Designing a minibinder against a Thermotogae tail assembly chaperone

The target, a tail assembly chaperone or one domain of it: MKHEIITPFYRKTVRINEYNVTFKPLPGSKIFLLSPALKIAPKLEKGGIDLTTEELDAVLSLAEAVIDSWDFGPEKGEVLKVTKENIGLFQFTDLMKILTNSIMMAFPKGELEDFPEGSEKEQKTITKS

The starting binder, 63 residues long: SEEERRIDEAADRIMEELKKLPLGERLVTIAEMLMAGVGAGDKEGADAARALLEKNNEYLDEQ

Here is the predicted structure of the unmutated complex.
């Protein structure tokens, strides 16, 4: 295959802080979410102290589009729904890691044709169950 | 895989220079490299940028 296309069913699970976050490919129809989120990355690095609601929403909108599932939640209680509000609970370092993985999900590498052995160590695939 | 090793070694060298940038600017730079490589059909350039994104993940764990 000429351009190593990842199927929409590809999933990658990444350890973020103490939690496992499973990412899905960014749909091509939502690629417009990428640039606005990247523009605020420098402010996130500085702790995000004076982000406007609009600036924060840019990051959270991208993250919501690529996070498929996670085990994030209180120690006692149910796993939180994947929503912008709950994604916003992560600290700036965690959000930076989310952004890094979001970019990877926007332009996936064709090496997925060799099957994701490296990423599969952290990822439960449907084919294994 | 020889290609993957070569790309990874190049990414290591590039990351040493990118580490001199603040984290947010580093991520933007790498993302722009990826988008440019994809847009130009430059597979090697795009793969190098993806390797840099993986290394950036590892670096973030060191902060």
């Amino acid at each position: 295959m000429k351009h190593e296309i990842i199927t929409p069913f590809y999933r990658k699970t990444v350890r973020i802080n103490e939690y496992n976050v499973t990412f899905k490919p960014l749909p091509g129809s939502k690629i417009f979410l990428l640039s606005p989120a990247l523009k605020i990355a420098p402010k996130l690095e500085k702790g995000g102290i004076d982000l406007t609601t609009e600036e924060l929403d840019a990051v959270l909108s991208l993250a919501e589009a690529v996070i498929d599932s996670w085990d994030f939640g209180p120690e006692k209680g149910e796993v939180l729904k994947v929503t912008k509000e709950n994604i916003g609970l992560f600290q700036f370092t965690d959000l930076m890691k989310i952004l890094t993985n979001s970019i990877m999900m926007a332009f996936p590498k064709g090496e997925l044709e060799d099957f994701p052995e490296g990423s599969e160590k952290e990822q439960k695939t449907i084919t294994k169950s | 895989s020889e290609e993957e090793r070569r790309i990874d070694e190049a990414a290591d060298r590039i990351m040493e220079e990118l580490k001199k940038l603040p984290l947010g600017e580093r991520l933007v730079t790498i993302a722009e490299m990826l988008m440019a490589g994809v847009g130009a059909g430059d597979k090697e350039g795009a793969d190098a940028a993806r390797a840099l994104l993986e290394k950036n993940n590892e670096y973030l764990d060191e902060q």

The site was largely helical. Binder helix 2 lay against target L38, L99, I103 and the loop residue F107, with its backbone hydrogen-bonded to target E45. Binder helix 3 covered target T100 and M104 and reached the target lysines K12, K97 and K109. All structures and outcomes here came from computation, not experiment.

1. The first candidate made the edit K43R in helix 3, where the lysine had no lasting contact with the target. The edit appeared to boost predicted binding and was kept. The arginine rested on target L112, and binder D47 gained a salt bridge to target K109. Both may have helped secure this edge of the site.

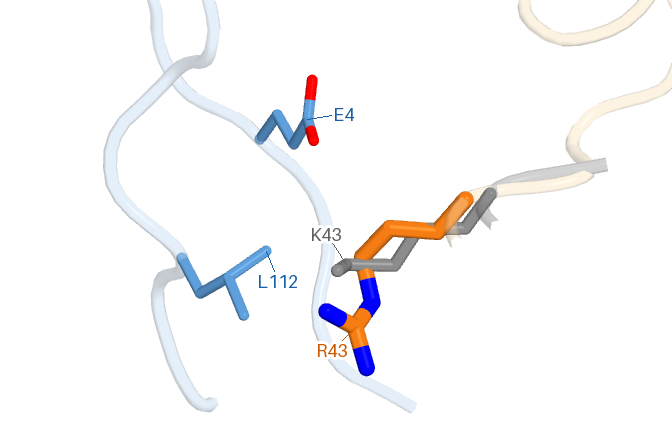
K43R beside target E4 and L112, with the old side chain gray, the new one orange and target residues blue. Dashes in these pictures mark polar contacts in a single prediction; the text follows the consensus of the predictions, so the two can differ.

2. V38A, R43A and L60T shortened side chains that touched target F107, L112 and K97, respectively. Predicted binding was far lower, and the binder could not be placed reliably. Trimming such widely spaced contacts probably cost too much buried surface.

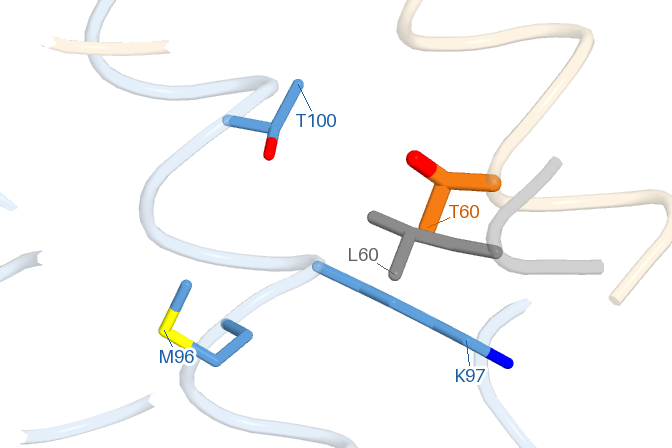
L60T near target M96, K97 and T100.

3. Next came L23A, L52I and N57L. Binder L23 touched target E45 and M96, L52 had no regular partner, and N57 hydrogen-bonded to target N101. Predicted affinity rose sharply relative to the best design so far, and all three edits carried forward. A23 kept the backbone bond to target E45, while L57 lay against target K97, T100 and N101. Binder R43 lost target L112, and N56 its hydrogen bond to target T100. Leucine may suit the carbon-rich parts of those polar neighbours, though its contribution was not isolated.

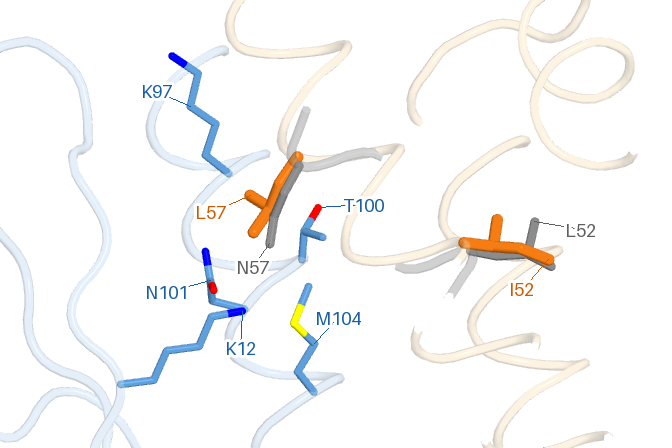
N57L and L52I with target K97, T100 and N101.

4. L34M replaced a helix 2 leucine that leaned on target F107. The edit appeared to compromise predicted binding severely. Methionine still met the same ring, so the contacts did not explain the drop.

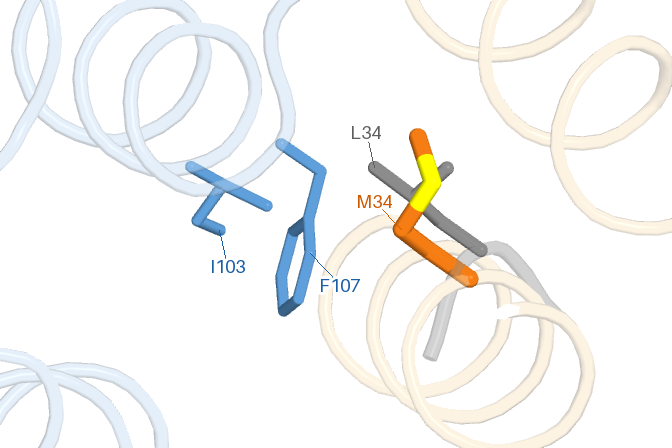
L34M beside target I103 and F107.

5. R43K, E54K and L57K put lysines along helix 3. R43 had only grazed target E113 and D114, E54 had a salt bridge to target K12, and L57 covered target K97, T100 and N101. Modelled binding was much lower, with no dependable bound arrangement. Positive charges near target K12 and K97 were plausibly repelled.

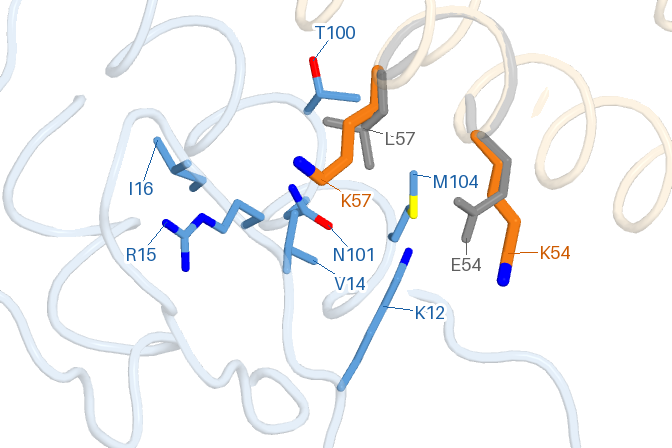
L57K and E54K laid onto the earlier pose, near target K12, N101 and M104.

6. This candidate combined L27K, L34V and E54K. Binder L27 sat among target L99, T100 and I103, binder L34 met target F107, and E54 paired with target K12. Predicted affinity fell steeply, and no convincing complex emerged. A charge in a greasy patch and a reversed salt bridge were both likely liabilities.

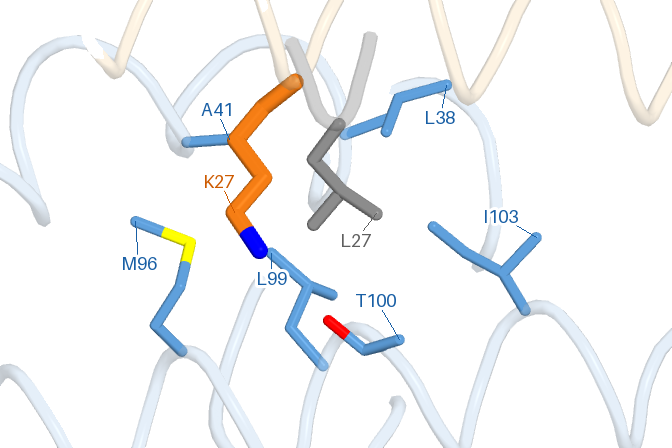
L27K overlaid on the earlier pose, among target L99, T100 and I103.

7. A23E changed a helix 2 alanine whose backbone bonded to target E45. In the model, it appeared to weaken binding greatly. The glutamate only brushed that residue, and binder G24 lost its own backbone bond to it, although L27 gained target A41 and M96. Repulsion between the glutamates probably dislodged this end of the helix.

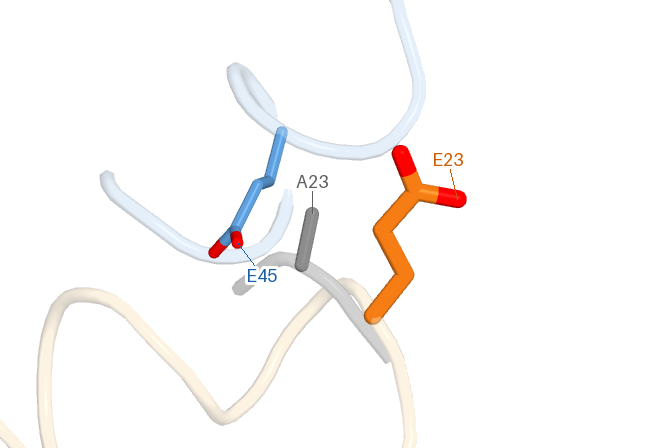
A23E near target E45, with the old binder laid onto the new pose.

8. I30M, L53M and N56D came together. Binder I30 had no persistent target contact, L53 rested on target M104, and N56 skimmed target T100. Predicted binding was higher, making this the best design so far. M53 spanned target T100, I103 and M104, while M30 and D56 had no stable partners there. Binder V28 gained target P42, but A31 lost target I103 and L60 lost target M96. A flexible methionine fitting the surface at 53 was a plausible but unisolated cause.

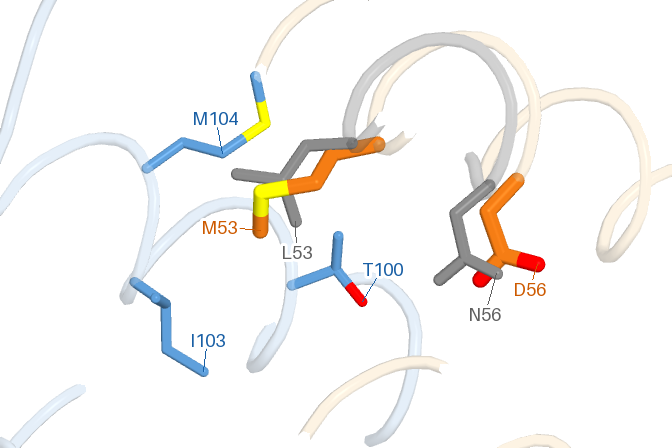
L53M and N56D with target T100, I103 and M104.

9. L34M, M53Y and E54Q altered the binder's contacts with target F107, the patch around target M104, and target K12. Computed affinity fell a long way, leaving the binder's position uncertain. L34M had already hurt alone. Tyrosine may also have crowded the patch, and glutamine cannot form a salt bridge.

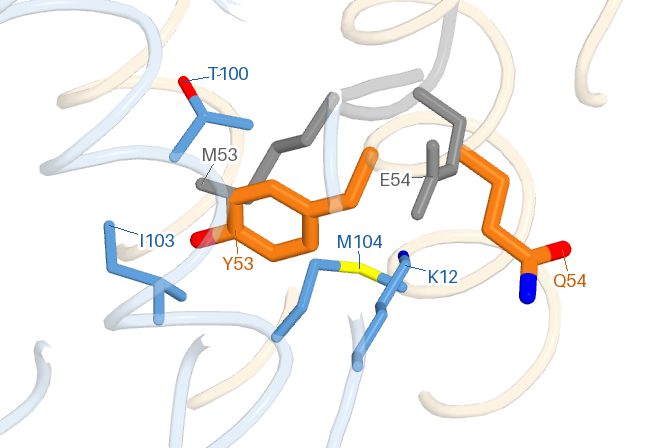
M53Y and E54Q near target K12, I103 and M104.

10. L27V and L57A shrank two leucines that both touched target T100, while A31M enlarged an alanine facing target L38. The combination appeared to damage predicted binding badly, and no trustworthy pose was found. It probably left gaps in two places while adding bulk in a tight one.

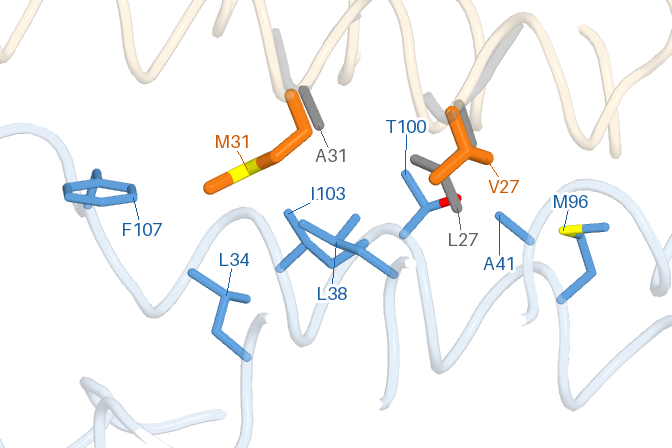
L27V and A31M with target L38, T100 and I103.

11. R43Y, E54Y and L57E replaced the arginine by then back on target L112, the glutamate paired with target K12, and the leucine over target K97, T100 and N101. Expected binding was far lower, with no clear docking arrangement. Losing both the salt bridge and leucine's nonpolar surface could account for that.

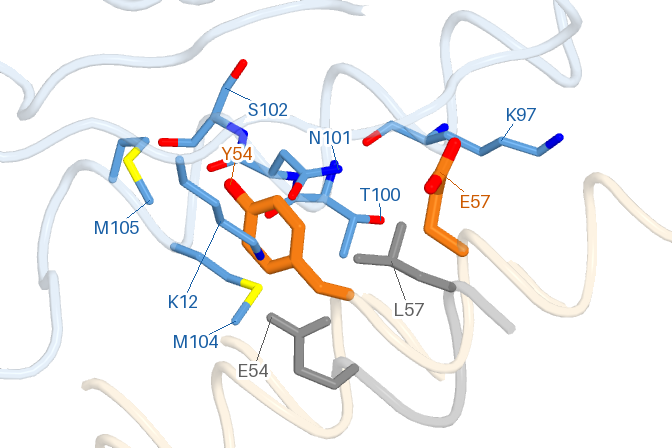
E54Y and L57E placed on the earlier pose, near target K12, K97 and M104.

12. R50Y swapped a helix 3 arginine that touched target M104 and K109 and hydrogen-bonded to the backbone of target F107. Predicted affinity fell. Tyrosine preserved the packing but not the hydrogen bond, suggesting that arginine's long reach and polar tip mattered.

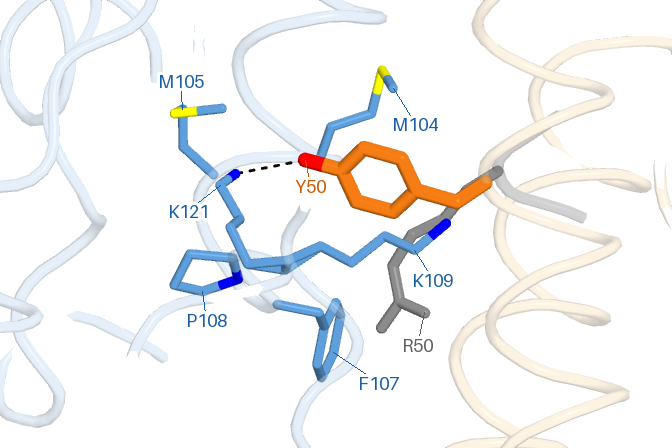
R50Y beside target M104, F107 and K109.

13. A23Q, L27V and D47E changed residues that met target E45, the target's L99, T100 and I103 patch, and target K109, respectively. Together they appeared to compromise modelled binding heavily. Q23 touched target M96 but lost the backbone bond, V27 reached only target M96 and L99, and binder V28 left target L38. A salt bridge from E47 to target K109 apparently could not offset these losses along helix 2.

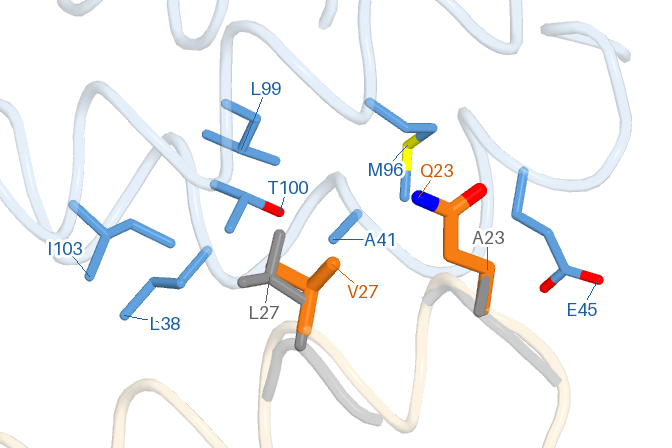
L27V and A23Q with target E45, M96 and L99.

14. L60I changed a helix 3 leucine lying against target K97. Predicted binding was about steady, and the edit was not kept. Isoleucine held the same contact, and binder L27 picked up target A41. Either shape seemed adequate against the lysine's carbon chain.

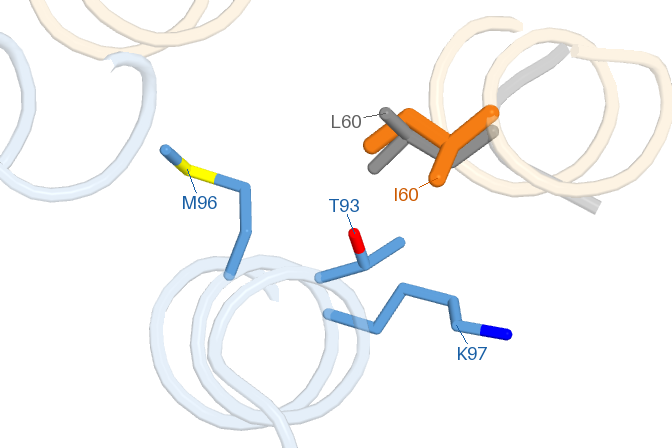
L60I near target T93, M96 and K97.

15. This candidate carried E25P, E54I and L60F. Binder E25 had hardly reached target E45, E54 engaged target K12 and M104, and L60 touched target K97. Modelled affinity dropped sharply, and the complex was poorly defined. The salt bridge was no longer possible, though proline's backbone constraints or phenylalanine's bulk could also have been responsible.

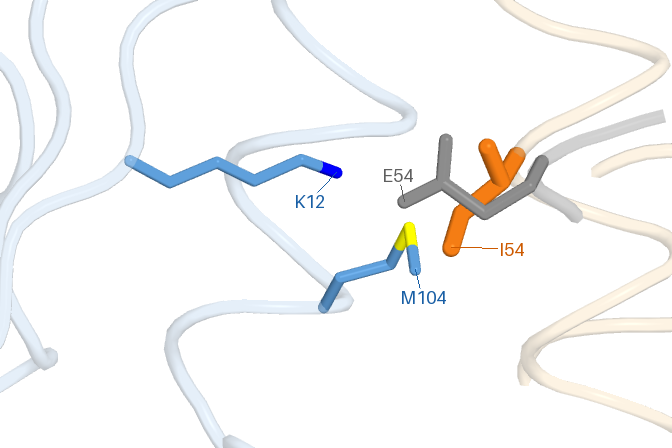
E54I superimposed on the earlier pose, beside target K12 and M104.

16. G24L, L34F and L60A edited the glycine bonded to target E45 and the leucines on target F107 and K97. They appeared to cut predicted binding drastically, with no reliable placement of the binder. A side chain at 24 may have blocked the backbone's close approach, but the edits' effects could not be separated.

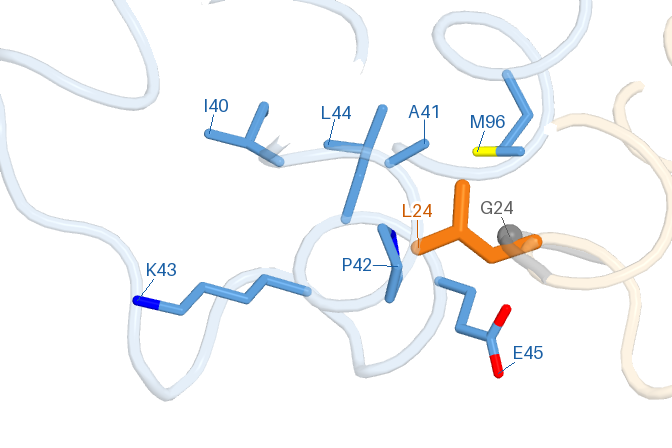
G24L laid onto the earlier pose, near target A41, P42 and E45.

17. L27S put a small polar residue in place of the leucine on target L99, T100 and I103. Computed binding was much lower. Serine only grazed that patch, binder V28 lost target L38, and binder E25 came near the like-charged target E45. Added contacts at binder A31 and L60 seemingly could not replace leucine's hydrophobic bulk.

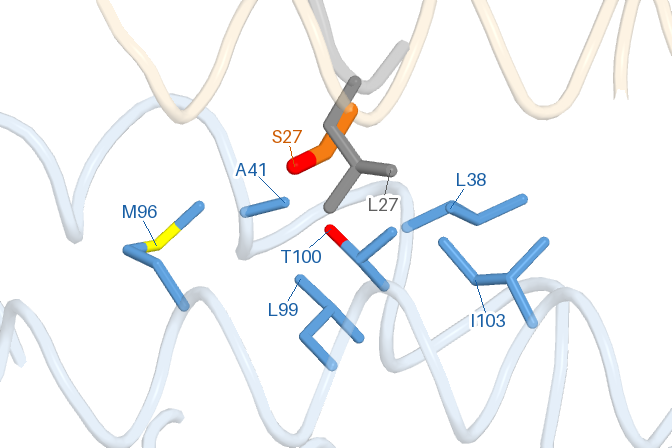
L27S among target L38, L99, T100 and I103.

The best design overall was candidate 8, carrying L23A, I30M, K43R, L52I, L53M, N56D and N57L. It was predicted to bind far better than the start, and its interface was modelled with confidence.

Its sequence: SEEERRIDEAADRIMEELKKLPAGERLVTMAEMLMAGVGAGDREGADAARAIMEKDLEYLDEQ

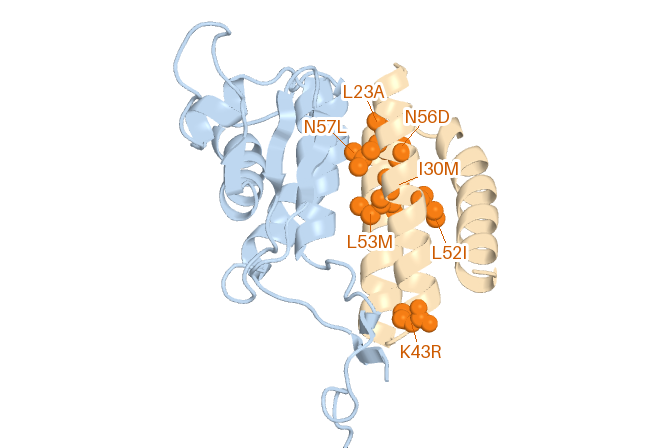
The final complex, with the target pale blue, the binder pale orange and side chains that differ from the start as orange spheres.

Against this target, the predictions favored a hydrophobic face on binder helix 2: leucine at 27 on target L99, T100 and I103, V28 and A31 on target L38, and binder L34, M35 and V38 around target F107. Alanine at 23 and glycine at 24 presented their backbone to target E45.

On helix 3, they favored nonpolar M53 and L57 around target T100, though each arrived with other edits, and leucine or isoleucine at 60. Charged residues completed the interface: R43 on target L112, D47 by target K109, R50 bonded to the backbone of target F107, and E54 and D61 paired with target K12 and K97. Every candidate that replaced E54 fared far worse, but none changed it alone.

The clearest things to avoid, each predicted to weaken binding by itself, were glutamate at binder position 23, serine at 27, methionine at 34 and tyrosine at 50.